Nanobody variants against a RelE/ParE family toxin

The target is a type II toxin-antitoxin system RelE/ParE family toxin from Hyphomicrobiales.

Target sequence: MRLRLTEAADRDIERILEDTLEFFGPNQLKAYSALIEQALGRVGTDPRGLVTSEREDIGPGVRSLRLADVARRRGAASHSLYFLPRADDADAVTVVLRVLHDRMEPRQRVALAILDRAPNAPPDEGDEPLDAQGASPGLR

Starting nanobody, numbered sequentially along the chain: QVQLVESGGGLVQAGGSLRLSCAASGSISNLIQMGWYRQAPGKQRELVAAITGSGVILYADSVKGRFTLSRDNAKNTVYLQMNSLKPEDTAVYYCNVLSDGDYWGQGTQVTVSS

In silico complex, binder last:
């Protein structure tokens, strides 16, 4: 997979999946994990494909992909990937900056993740509080 | 087809440690999630820990800080390091791989005595 997650994106996915498990159980966790992995595969393989959108309003070169468009089922998901697409060379990777609920304002959150593009670093501190980010796992 | 071989279960005193391993044989295409579930007698099967295809790790709240999931991608193997074991951790532990199918191991018994 020609893809890398920022620390922020890793934490976003972790929180989304933790909330999915807590509120909807392990079968929905498996379903939503599958959707997220499919979407990540899509942006790693075809980052400029028809289901992705330019988001120059957020920052130069930023693109997004709605999980609902990958699911091809209305109401199936309520999150979007925000990413920097890979170049076409053999060593380039797509960088996923954030995975945010569709009700969240993305500009500041994604901009901060652009500045902090470290790979999956182990967290040593406590988890983020459950607030606006993690309230809704998609299928409601 | 994916076949799963679990090892590392057994009897241990409370406060002790065990390490479970699960080796997946065969071809894993499009890994979604891999990890461990457990089921105690008379209880529902519950997730213990899982790692996604993209490397995100999840833990059940009851095991956070005590259990550590790790993966050896070269060997298609996941490990569960279980520290500070409690009698409440007594269960059959099942390896699970979700990919092009949903594959389960046969289970390994973990028994924690007081």
């Amino acid at each position: 997979m020609r893809l890398r997650l920022t620390e922020a994106a890793d934490r976003d996915i972790e929180r989304i999946l933790e909330d999915t498990l807590e509120f909807f159980g392990p079968n929905q966790l498996k379903a939503y994990s599958a959707l997220i992995e499919q979407a990540l595969g899509r942006v790693g393989t075809d980052p400029r494909g028809l289901v992705t959108s330019e988001r120059e309003d957020i920052g130069p070169g930023v693109r997004s992909l709605r999980l609902a468009d990958v699911a091809r089922r209305r109401g199936a998901a309520s999150h979007s990937l925000y990413f920097l697409p890979r170049a076409d060379d053999a060593d380039a990777v797509t960088v996923v900056l954030r995975v945010l609920h569709d009700r969240m304002e993305p500009r500041q959150r994604v901009a901060l993740a652009i500045l902090d593009r470290a790979p999956n670093a182990p967290p040593d501190e406590g988890d983020e509080p459950l607030d606006a980010q993690g309230a809704s796992p998609g299928l409601r | 087809q994916v076949q799963l071989v679990e090892s590392g279960g057994g009897l241990v005193q409370a406060g002790g440690s065990l390490r479970l391993s699960c080796a997946a044989s065969g071809s894993i295409s499009n890994l979604i999630q891999m990890g461990w579930y457990r089921q105690a007698p008379g209880k529902q099967r519950e997730l213990v820990a899982a790692i996604t295809g993209s490397g995100v790790i999840l833990y059940a709240d009851s095991v956070k800080g005590r259990f550590t999931l790790s993966r050896d991608n070269a060997k298609n193997t996941v490990y569960l390091q279980m520290n500070s074991l409690k009698p409440e951790d007594t269960a059959v532990y099942y390896c699970n791989v979700l990919s092009d199918g949903d594959y389960w191991g046969q289970g390994t018994q973990v028994t924690v005595s007081s």

All structures here are predictions, and each outcome comes from comparing computed interfaces rather than from a measurement.

V56N, in CDR2, is predicted to destabilize the complex severely compared with the starting design, which serves as the reference until a variant improves on it. Val56 rests against target Asp10, Ile13 and Glu14, whereas the asparagine variant has no reliable placement on the toxin. A polar amide is probably a poor partner for the isoleucine and the carbon stems of the two acids.

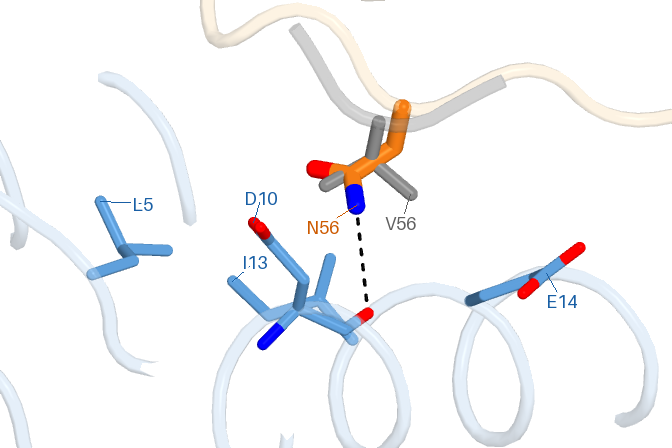
V56N beside target Leu5, Asp10, Ile13 and Glu14, with the old side chain in gray, the new one in orange and target residues in blue. Throughout, dashed lines are the polar contacts of just the one model drawn; the discussion ignores those that don't recur across predictions.

G55E, one position earlier, is predicted to impair binding. Gly55 only grazes target Asp10, and glutamate does no more. The contacts leave the loss unexplained, though the loop may need a backbone shape that glycine adopts most easily.

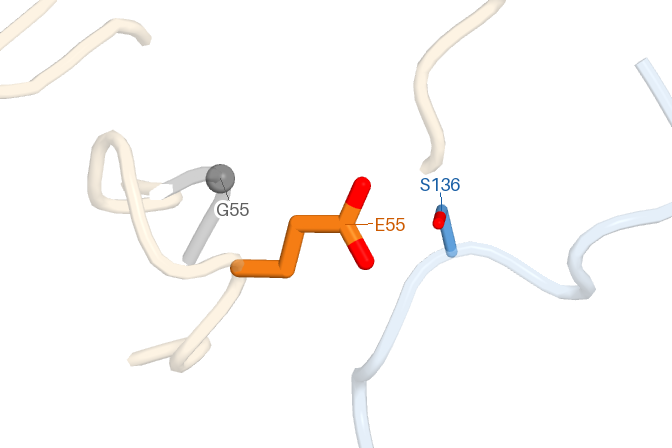
G55E, shown with target Ser136.

Together, the CDR2 swaps S54G and G55A are predicted to impair binding greatly. Ser54 hydrogen-bonds to target Glu37 through both backbone and side chain, and the double variant finds no convincing fit. Removing the hydroxyl, stiffening position 55 or both could be responsible.

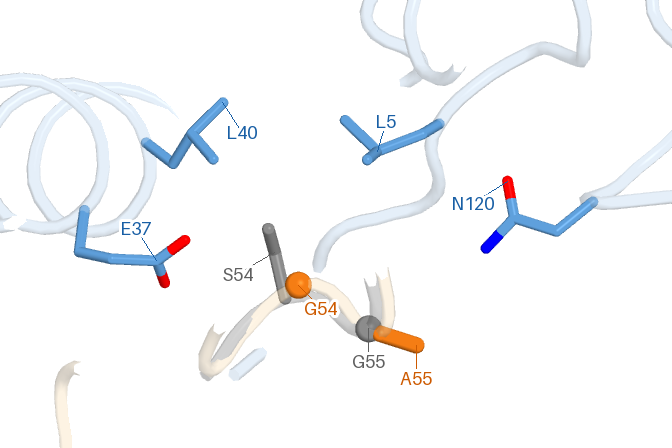
S54G and G55A laid onto the reference pose, with target Leu5, Glu37, Leu40 and Asn120.

G55R is predicted to destabilize the complex strongly. Glycine has only its glancing contact with target Asp10 to lose, yet with arginine the binding mode becomes uncertain. Since both charges do worse here, the likelier problem is that this part of CDR2 has trouble accommodating a side chain.

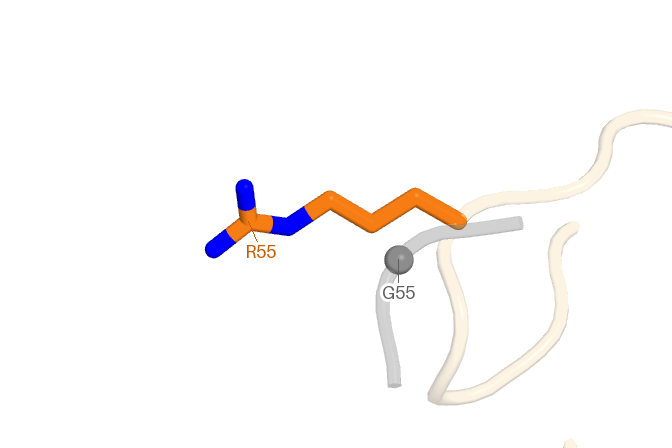
G55R, with no target residue near enough to be drawn.

In CDR3, D102E is predicted to impair binding. Glu102 keeps the salt bridge that aspartate makes with target Lys30 and also lies against that lysine. However, nanobody Asn96 loses its hydrogen bond to Lys30, and nanobody Val56 loses contact with target Asp10. The extra methylene may disturb the arrangement of polar groups around the lysine.

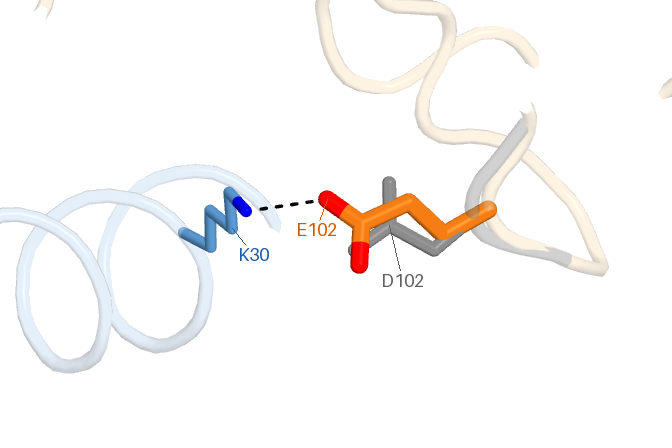
D102E and target Lys30, with the old binder laid onto the new pose.

The CDR1 swap I32L is predicted to destabilize the complex. Ile32 sits against target Ser33 and Ala34, while leucine reaches only the alanine. Elsewhere, nanobody Thr52 gains contact with target Glu37 and nanobody Val56 parts from target Asp10. The two side chains are equal in size, so the loss probably reflects how their shapes fit the helix.

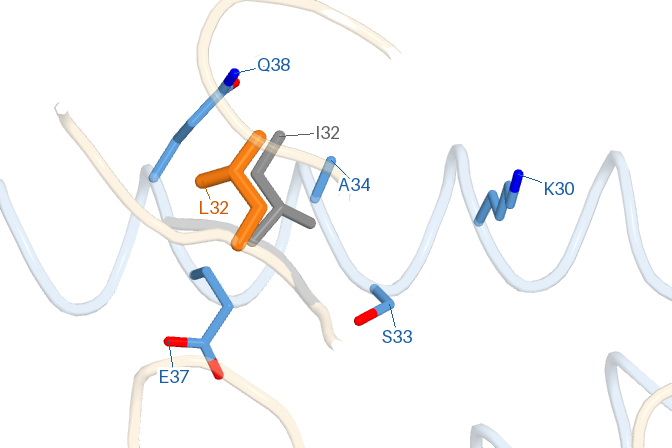
I32L with target Lys30, Ser33, Ala34, Glu37 and Gln38.

At the same position, I32F is predicted to impair binding sharply. The fit of isoleucine against target Ser33 and Ala34 gives way to a complex too uncertain to interpret. A rigid ring with no polar group may be hard to seat here, at least with these neighbours on the nanobody.

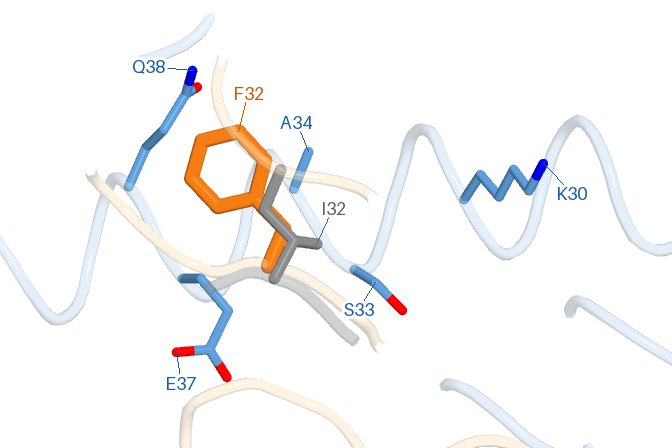
I32F with target Lys30, Ser33, Ala34, Glu37 and Gln38.

L58Q, in CDR2, is predicted to destabilize the complex by a wide margin. Leu58 covers target Glu14, Leu17 and Leu29, and with glutamine no dependable docking emerges. The two target leucines form a greasy patch that presumably needs a nonpolar partner.

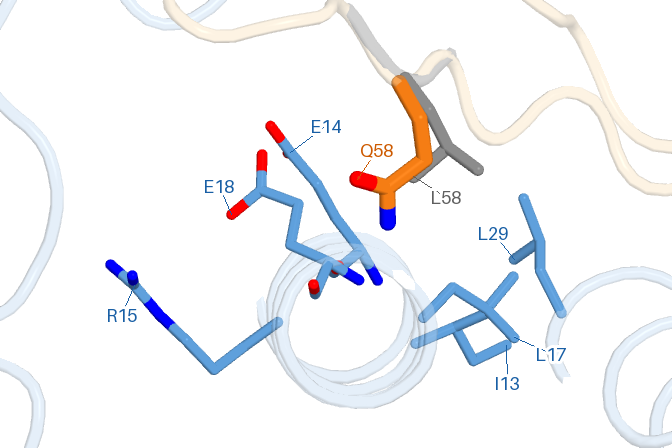
L58Q laid onto the reference pose, with target Ile13, Glu14, Arg15, Leu17, Glu18 and Leu29.

G53R, also in CDR2, is predicted to improve binding. Gly53 hardly reaches target Glu37, whereas arginine lies against it. The added surface probably helps, and a positive charge may suit the acidic neighbour, although no salt bridge appears. This variant becomes the reference.

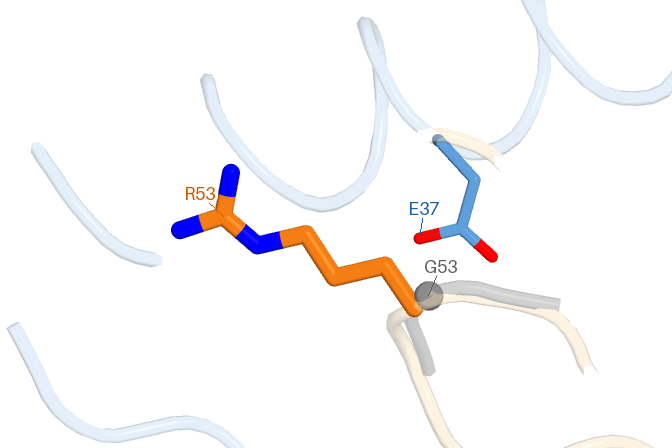
G53R beside target Glu37.

On this background, T52K is predicted to impair binding severely. Thr52 in CDR2 hydrogen-bonds to target Glu37, and the lysine variant cannot be placed with any certainty. Despite its complementary charge, lysine is probably too long for a site occupied by a short hydroxyl-bearing residue.

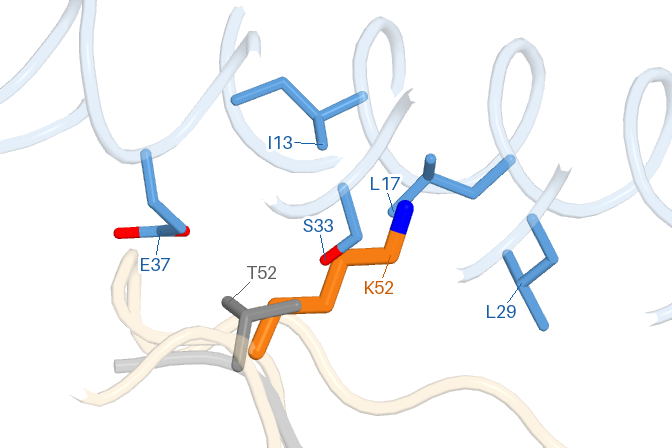
T52K laid onto the reference pose, with target Ile13, Leu17, Leu29, Ser33 and Glu37.

The CDR3 swap L98S is predicted to destabilize the complex. Both leucine and serine touch target Lys30, so no lost partner accounts for the result. Serine plausibly offers too little nonpolar surface to the long carbon chain of the lysine.

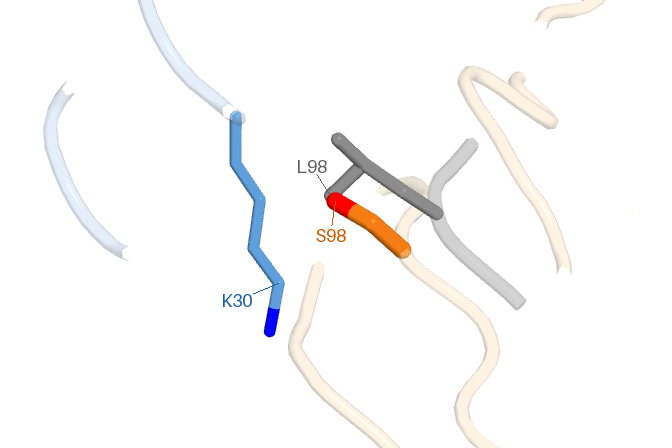
L98S beside target Lys30.

Combining I32Y in CDR1 with L98Y in CDR3 is predicted to stabilize the complex. Tyr32 gives up target Ser33, keeps Ala34 and extends to Glu37 and Gln38, hydrogen-bonding to the glutamine. Tyr98 retains target Lys30 and adds Ala34. Nanobody Tyr37 and Thr52 also gain packing against target Pro26 and Glu37, respectively. The rings cover more of the helix, and the new hydrogen bond may distinguish Tyr32 from phenylalanine, but neither swap is tested alone. Both join Arg53 in the reference.

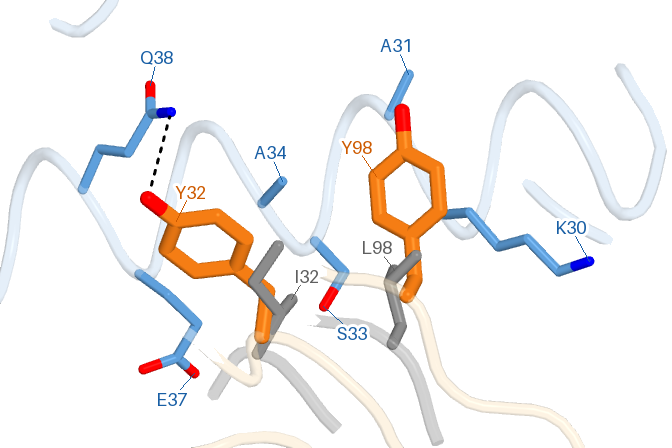
I32Y and L98Y with target Lys30, Ala31, Ser33, Ala34, Glu37 and Gln38.

R53G, which restores the original glycine while keeping both tyrosines, is predicted to impair binding. A backbone hydrogen bond to target Glu37 replaces the arginine's packing, and nanobody Thr52 loses its own bond to that glutamate. Framework Tyr37 leaves target Pro26 and Lys30, while nanobody Gln33, Leu47 and Val56 pick up target Lys30, Pro26 and Leu17, respectively. These gains apparently do not compensate, and Arg53 stays.

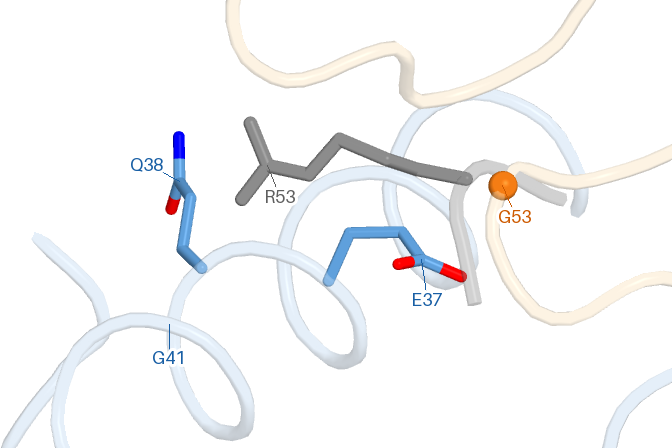
R53G with target Glu37, Gln38 and Gly41.

Q33L, in CDR1, is predicted to destabilize the complex greatly. In the reference, Gln33 only brushes target Leu29, Lys30 and Ser33. Leucine settles against target Leu21, Pro26 and Leu29, with the nanobody docked differently. A hydrophobic residue here may draw the binder toward that nonpolar patch at the expense of the wider interface.

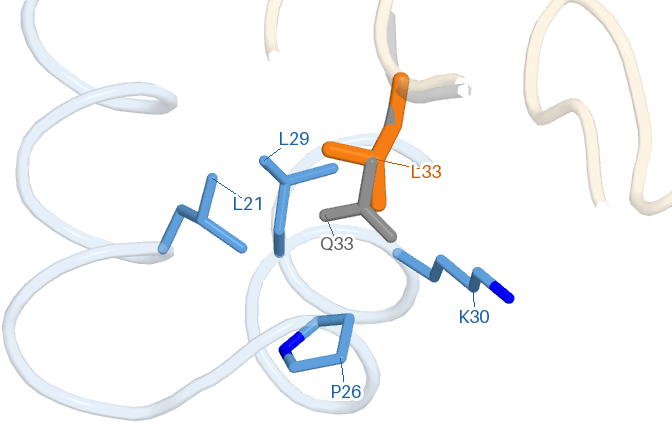
Q33L with target Leu21, Pro26, Leu29 and Lys30, the old binder laid onto the new pose.

Pairing T52H in CDR2 with D102E in CDR3 is predicted to impair binding heavily. Thr52 touches and hydrogen-bonds to target Glu37, and Asp102 lies against target Lys30 in a salt bridge. The variant yields no trustworthy arrangement to compare. D102E alone is unfavorable on an earlier background, and a bulky histidine may add to the cost, but their shares cannot be separated here.

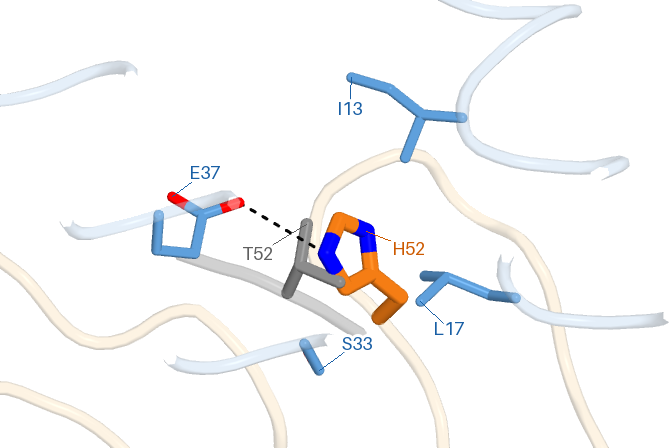
T52H with target Ile13, Leu17, Ser33 and Glu37.

Y59K, at the end of CDR2, is predicted to improve binding. Neither tyrosine nor lysine makes a persistent contact with the toxin, and the only gain is between nanobody Tyr98 and target Ala31. The effect may be indirect, and the contacts do not establish its cause. The swap is kept.

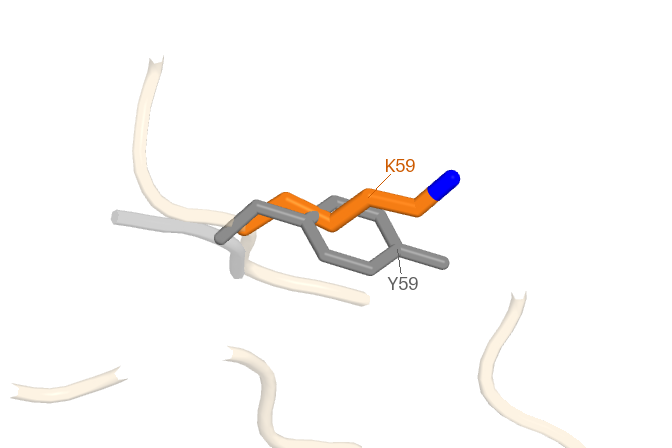
Y59K, with no target residue close enough to be shown.

The best design overall carries I32Y, G53R, Y59K and L98Y. It is predicted to bind far better than the starting nanobody, and its interface is modelled with confidence.

Final sequence: QVQLVESGGGLVQAGGSLRLSCAASGSISNLYQMGWYRQAPGKQRELVAAITRSGVILKADSVKGRFTLSRDNAKNTVYLQMNSLKPEDTAVYYCNVYSDGDYWGQGTQVTVSS

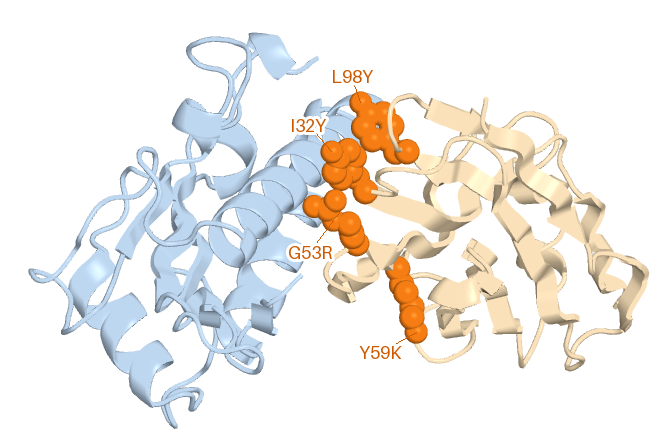
The whole final complex, with the target in pale blue, the binder in pale orange and side chains that differ from the start as orange spheres.

The predictions favor a binder that surrounds two charged residues on one target helix, Lys30 and Glu37. At Glu37, they favor short hydrogen-bonding side chains at nanobody positions 52 and 54, plus Arg53, which in the final model lies against the glutamate and bonds to its backbone. At Lys30, nanobody Asn96 supplies a hydrogen bond, Asp102 a salt bridge and position 98 a large packing surface. Tyrosines at nanobody positions 32 and 98 are favored as a pair, covering the helix as far as target Gln38, while nanobody Gln33 hydrogen-bonds to target Ser33.

Nonpolar contacts complete the modelled interface: nanobody Val56 meets target Ile13 and Glu14, nanobody Leu58 meets target Leu17 and Glu18, and framework Tyr37 and Leu47 meet target Pro26 and Leu21, respectively. Glycine at nanobody position 55 and lysine at 59 are preferred despite little or no contact. On the nanobody, the predictions argue against polar amides at 56 or 58, long or bulky residues at 52, replacing Gly55, leucine at 33, leucine or phenylalanine as single swaps at 32, serine at 98 and a longer acid at 102.